Substitutions in a minibinder against catabolite gene activator protein

The target was the catabolite gene activator protein from Aliidongia.

Target sequence: MIAVARIEEVRAKAPIFHKGAPGESMMAVVTGEVKISAPAADGREIVLAVMREGEVFGEVALLDGSDRTADATASTNCTLLVIHRRDFLPFLNAHPQVAIRLLRVVCQRLRRTTEQVEDLLFLNLPSRLAKKLLVLAGATEDRPRERTPIIRQSQREIGNLVGLSRESINKQLSRWQKDGVLTLRDGMILLDDLEALREIAAEV

Starting binder: SSAAEILRRALANQLLSEISILEMIFAFVLQNPDANEALEGLLPTLDEAEWAVKNVGNEEVRRRYDDLRSRAEAYYAAKQ

Backbone model:
Amino acid sequence: MIAVARIEEVRAKAPIFHKGAPGESMMAVVTGEVKISAPAADGREIVLAVMREGEVFGEVALLDGSDRTADATASTNCTLLVIHRRDFLPFLNAHPQVAIRLLRVVCQRLRRTTEQVEDLLFLNLPSRLAKKLLVLAGATEDRPRERTPIIRQSQREIGNLVGLSRESINKQLSRWQKDGVLTLRDGMILLDDLEALREIAAEV
Amino acid sequence: SSAAEILRRALANQLLSEISILEMIFAFVLQNPDANEALEGLLPTLDEAEWAVKNVGNEEVRRRYDDLRSRAEAYYAAKQ
Repeated sequence: MIAVARIEEVRAKAPIFHKGAPGESMMAVVTGEVKISAPAADGREIVLAVMREGEVFGEVALLDGSDRTADATASTNCTLLVIHRRDFLPFLNAHPQVAIRLLRVVCQRLRRTTEQVEDLLFLNLPSRLAKKLLVLAGATEDRPRERTPIIRQSQREIGNLVGLSRESINKQLSRWQKDGVLTLRDGMILLDDLEALREIAAEV
Repeated sequence: SSAAEILRRALANQLLSEISILEMIFAFVLQNPDANEALEGLLPTLDEAEWAVKNVGNEEVRRRYDDLRSRAEAYYAAKQ
């Protein structure tokens, strides 16, 4: 059995599919770029990925029969290769070398997604936390100060503000205390070295 | 919820998607004579993903990852 794929052209800014819609096909980008995004309940949009030439998307709904998990929108004029669900699994059975290539592609994507999770949770943790501490202390501006700024919020409260666990916050604050950047005392955080925190906050 | 929380949830869904696809195609790859070479990158990739999977805050992602990793390890052990 030979799979039937179709070529579709989509204009820039046109929707390709929406989160929650039924997913009966996957796509590969022949030319152009596709934006994958997650809509938020508050109306904001989070860009998850940009799919470029040779990359595939929409495969989740195809493989597990679920609804689309994200929005896909053409960022540029696109030419897409579209493979319907009914053709895909028979195609893999007939062409096991494609399954090998798909395995490699998906492994590469998993590494990329892993890096994004690490960037969110760990690689960016120092910068995100330093910025929040400076904001809470009213010390974001590089100005002379008469007193060491004090943060009175708990580590749990700070974690809620930056979207991180109390344990991750505590680990980072403890490291900065050892480095002389701040002092943890009596449930308060004394910002001893504002210049160090500002340098860390500027790293993005 | 904050932008960071929305992104975390979206990344968790993306991990789930990628792990689910790997689960599904694993059986097809094993039927191929070239499977050893193709699978060489799988276990290192899963090693690299372990921390992210355990810390992204999604139980289904963790369960699917553990299952896939166990199956991959069993395959490599049988090949030794």

All structures and outcomes here were computed rather than measured, so experiments might show different effects on binding.

The first variant combined A38G and E48R in the binder's second helix. Ala38 had rested against target Ile100, and Glu48 had formed a salt bridge with target Arg111. Predicted affinity was essentially unchanged, and the starting design remained the incumbent, the best so far. Gly38 only grazed the target, while Arg48 met target Thr114 and paired with Glu118. With both charges available nearby, one salt bridge may simply have replaced another.

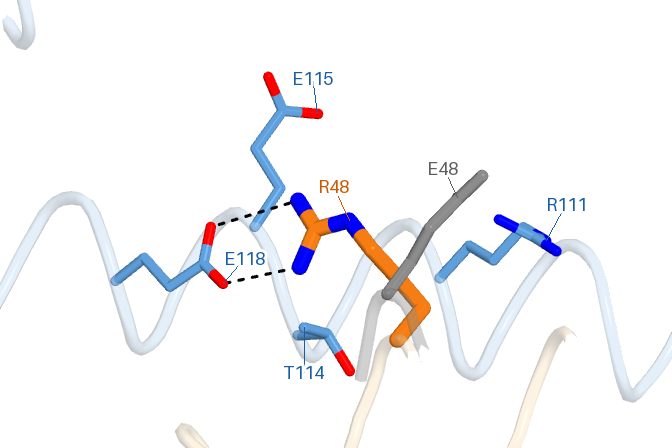
E48R beside target Arg111, Thr114, Glu115 and Glu118, with the old side chain gray, the new one orange and target residues blue. The close-ups each come from a single predicted structure, whose polar contacts are dashed; the text goes by what most predictions agree on, which may be fewer bonds.

I21Q changed a first-helix residue that had touched target Glu59, Leu63 and Val106. The variant ranked level with the incumbent and was not kept. Gln21 retained the Leu63 and Val106 contacts and exchanged Glu59 for Val60. Glutamine's methylene groups can cover some nonpolar surface, which may explain the tolerance.

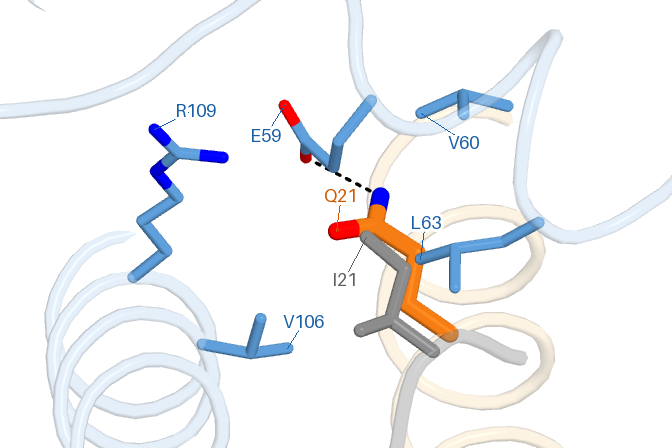
I21Q with target Glu59, Val60, Leu63, Val106 and Arg109.

A10L enlarged a first-helix side chain lying against target Leu48. It was predicted to be harmless but no improvement, so alanine stayed. Leu10 reached target Ala38 as well, while binder Leu7 lost target Ile46, so the gain and loss may have offset each other.

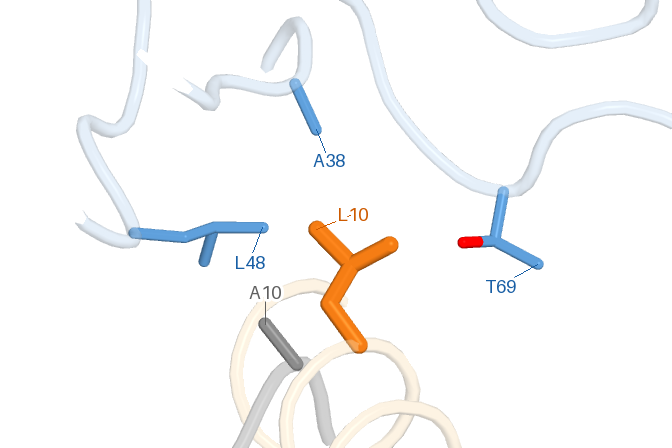
A10L with target Ala38, Leu48 and Thr69.

L22R replaced a first-helix leucine that had nestled against target Leu103 and Val106. Predicted affinity was far lower, and the substitution was rejected. The complex could not be modelled with confidence, leaving no new contacts to interpret. The likely cause was a charge forced into a hydrophobic patch, where it would shed water without finding a partner.

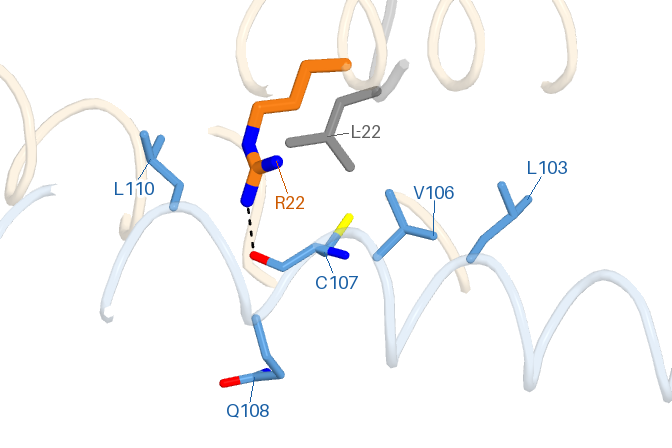
L22R with target Leu103, Val106, Cys107, Gln108 and Leu110.

S17G removed a first-helix side chain that had touched target Val60. This variant ranked better and became the incumbent. Gly17 only brushed target Glu59, Val60 and Leu63, but binder Gln14 now hydrogen-bonded to target Thr113, binder Leu22 reached target Cys107, and binder Asn32 bonded to the backbone of target Pro96. Glycine usually destabilizes a helix, but here the extra room may have let the helix settle more favorably against the target.

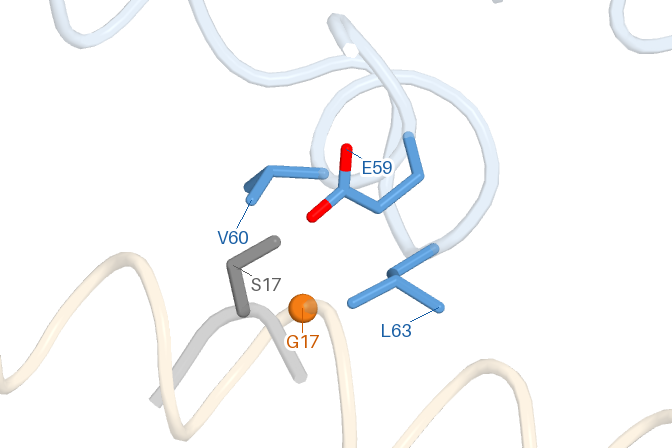
S17G with target Glu59, Val60 and Leu63.

L7M, made on this Gly17 design, altered a first-helix contact with target Leu120. Predicted affinity held steady, and leucine was retained. Met7 touched the same residue, as might be expected when one nonpolar side chain replaces another of similar size.

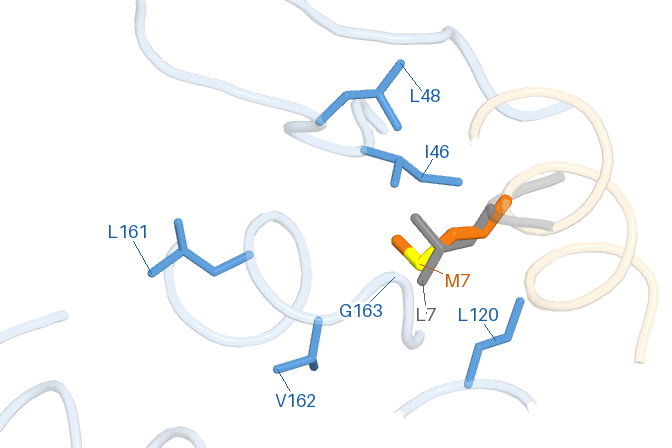
L7M with target Ile46, Leu48, Leu120, Leu161, Val162 and Gly163.

A10D and N32L came together. Ala10 had contacted target Leu48, while Asn32, in the loop between the helices, had touched target Pro96 and Ile100 and hydrogen-bonded to the backbone of Pro96 and Gln97. The pair was predicted to be harmful and was dropped. Asp10 made no lasting contact, and Leu32 kept the nonpolar contacts without the hydrogen bonds. Binder Glu18 also lost its salt bridge to target Arg109. Either a carboxylate facing leucine or the loss of the amide could have been responsible.

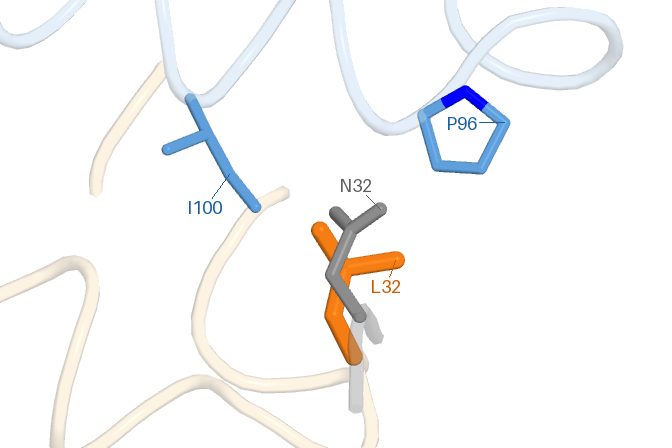
N32L with target Pro96 and Ile100, the old binder superimposed on the new pose.

G17L and M24Y added bulk at two first-helix positions. Gly17 had skimmed target Glu59, Val60 and Leu63, and Met24 had sat against target Leu62, Leu63 and Phe88. The variant ranked worse and was discarded. Leu17 touched Val60, and Tyr24 kept Leu63 and Phe88 but lost Leu62. The Gln14 hydrogen bond and the Leu22 contact with target Cys107, both gained with glycine, disappeared. Refilling position 17 may have undone that fit, although the tyrosine could also have been at fault.

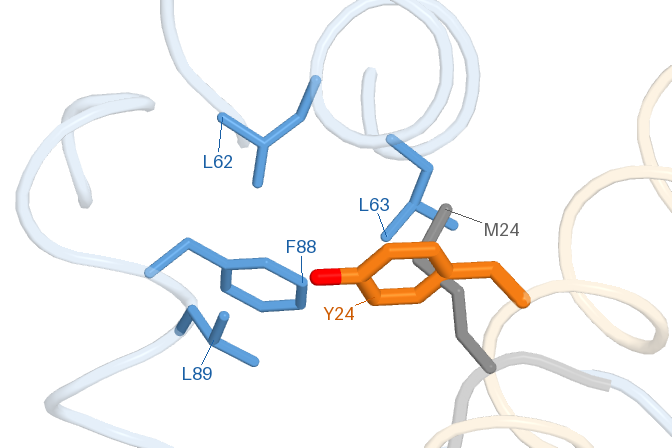
M24Y with target Leu62, Leu63, Phe88 and Leu89.

L11F put an aromatic ring where a first-helix leucine had met target Gln116 and Val117. The ranking did not appreciably move, and the incumbent stood. Phe11 extended to target Leu120, but binder Gln14 lost its hydrogen bond to target Thr113, so the ring seemed to fit without a net benefit.

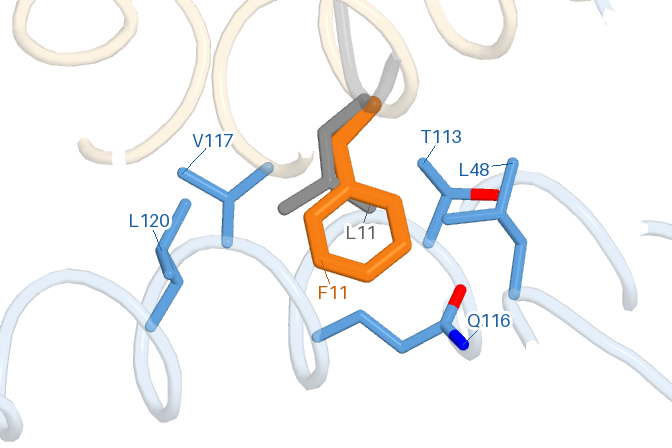
L11F with target Leu48, Thr113, Gln116, Val117 and Leu120.

L11V was paired with L16P in the same helix. Leu11 had contacted target Gln116 and Val117, whereas Leu16 had only grazed target Leu63. Predicted affinity fell, and neither was kept. Val11 touched Thr113 and Val117, Pro16 had no stable contact, and binder Leu22 lost target Leu103 and Cys107. Proline lacks the backbone amide hydrogen that a helix needs, making distortion a plausible cause, though the smaller valine may have contributed.

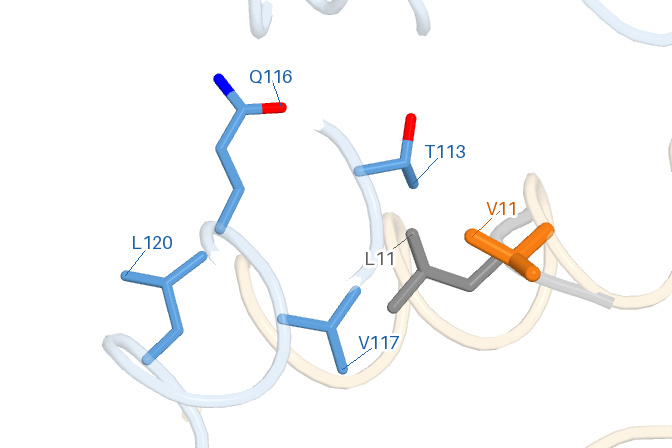
L11V with target Thr113, Gln116, Val117 and Leu120.

F28L and L42V shrank one side chain in each helix. Phe28 had lain against target Leu89, Leu92 and Asn93, and Leu42 had been just within reach of target Leu103 and Cys107. Together they were predicted to be harmless, with no gain to carry forward. Leu28 gave up Leu89, while Val42 made firmer contact with Leu103. Both remained nonpolar, which probably preserved enough of the fit.

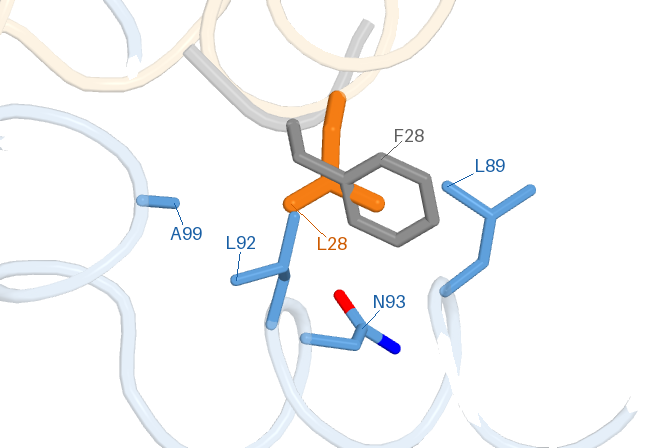
F28L with target Leu89, Leu92, Asn93 and Ala99.

V29L and L46Q also involved both helices. Val29 had fitted against target Ala99, Ile100 and Leu103, while Leu46 had only brushed target Leu110. This variant ranked far worse and was rejected. Despite being larger, Leu29 merely grazed Ile100 and Leu103, and Gln46 had no persistent target contact. Leucine may have been the wrong shape at 29, or glutamine may have disturbed the binder's own core. The pair could not separate these explanations.

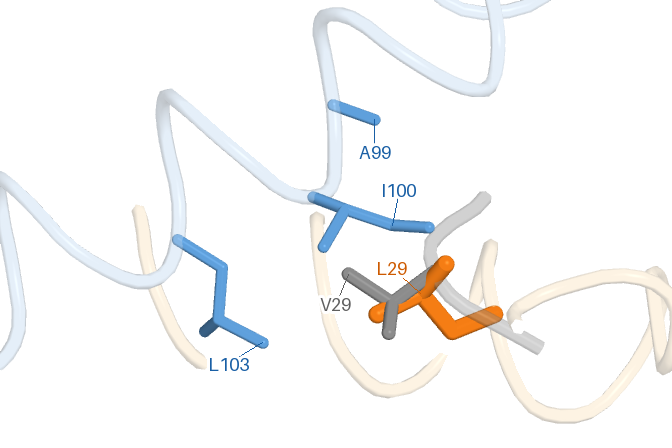
V29L with target Ala99, Ile100 and Leu103.

A38Y greatly enlarged the second-helix residue next to target Ile100. Predicted affinity stayed about the same, so it was not adopted. Tyr38 touched target Pro96, Ala99 and Ile100 and hydrogen-bonded to the Pro96 backbone. However, binder Leu22 lost target Leu103 and binder Glu18 lost target Val106, suggesting that the local gain was paid for elsewhere.

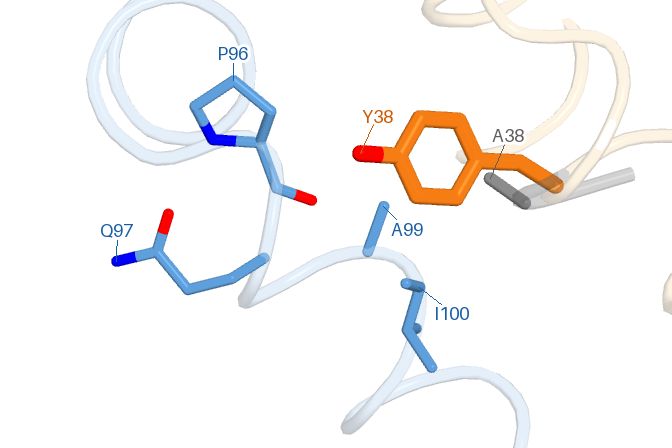
A38Y with target Pro96, Gln97, Ala99 and Ile100, the old binder superimposed on the new pose.

R8E and A52G were tested together. Arg8, in the first helix, had touched target Leu120, and Ala52, in the second, had touched target Thr114 and Val117. The variant ranked alongside the incumbent without displacing it. Glu8 still met Leu120, suggesting that this contact depended on the side chain's carbons more than its charge. Gly52 kept only a faint contact with Val117, at no evident cost.

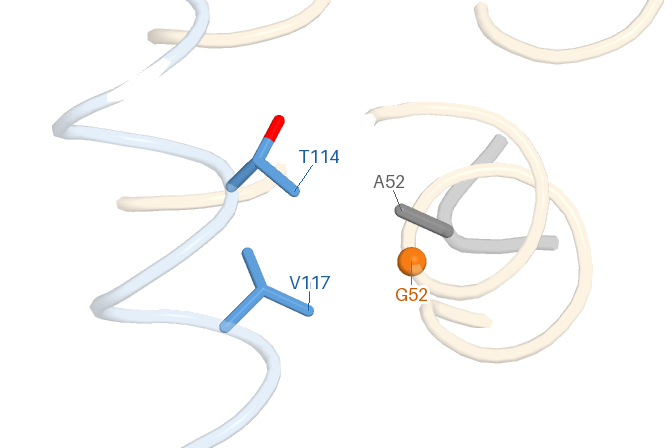
A52G with target Thr114 and Val117.

E48I replaced the second-helix glutamate that formed a salt bridge with target Arg111. The substitution was predicted to be harmless, though not helpful, and glutamate stayed. Ile48 only skimmed target Arg111, Thr114 and Glu118. The bridge therefore appeared dispensable, perhaps because water competes well for exposed charges.

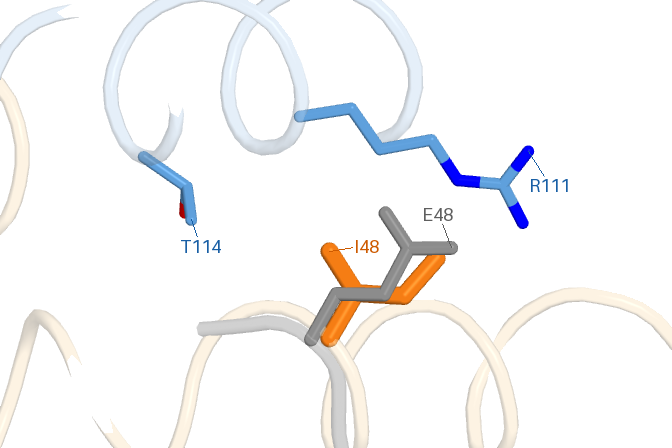
E48I with target Arg111 and Thr114.

A3L and A38V enlarged an alanine in each helix. Ala3 had touched target Asn160, and Ala38 target Ile100. Predicted affinity was higher, and the variant became the incumbent. Leu3 now lay against target Ile46, and Val38 against target Leu103 and Arg104, although binder Asn32 lost its bond to the target Pro96 backbone. Better coverage of nonpolar surface was a likely reason, but neither substitution was tested alone.

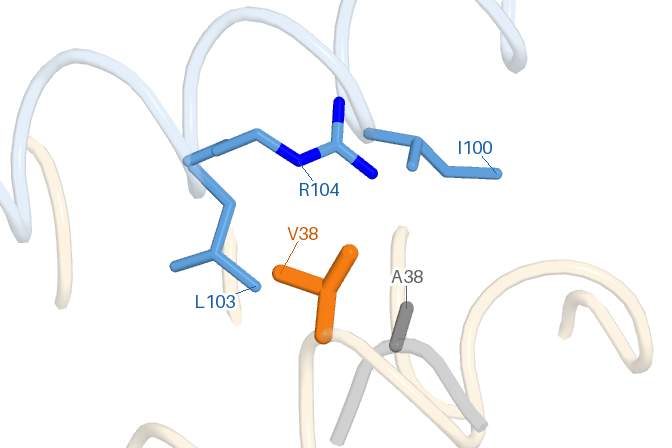
A38V with target Ile100, Leu103 and Arg104.

The best design overall carried A3L, S17G and A38V. It ranked better than the start, and its interface was predicted with confidence.

Final binder: SSLAEILRRALANQLLGEISILEMIFAFVLQNPDANEVLEGLLPTLDEAEWAVKNVGNEEVRRRYDDLRSRAEAYYAAKQ

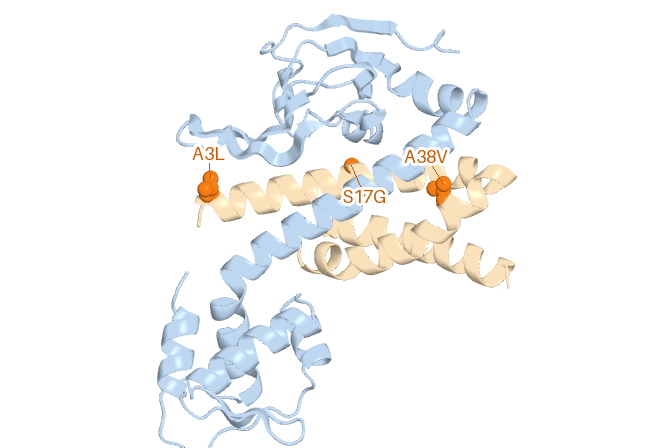
The final complex, with the target pale blue, the binder pale orange and side chains that differ from the start as orange spheres.

The predictions favored a largely nonpolar face against the target helix running from Ala99 to Leu121. Binder Leu22, Ile25 and Val29 gathered around target Leu103, with Met24 and Phe28 covering the neighboring patch of target Phe88, Leu89 and Leu92. Leucine at 22 had the clearest support, and valine was the safer choice at 29. Binder Glu18 and Thr45 supplied polar contacts to target Arg109, Thr113 and Arg111, although these two positions, like Ile25, were never varied.

The predictions also favored glycine at binder position 17 and, as a pair, leucine at 3 and valine at 38. Positions 7, 10 and 11 accepted other nonpolar side chains, 21 accepted glutamine, and 8 and 48 did not need their original charges. The clearest thing to avoid was arginine at 22. On the weaker evidence of paired substitutions, the predictions also discouraged aspartate at 10, loss of the amide at 32, added bulk at 17 and 24, proline at 16 within the first helix, and leucine at 29 together with glutamine at 46.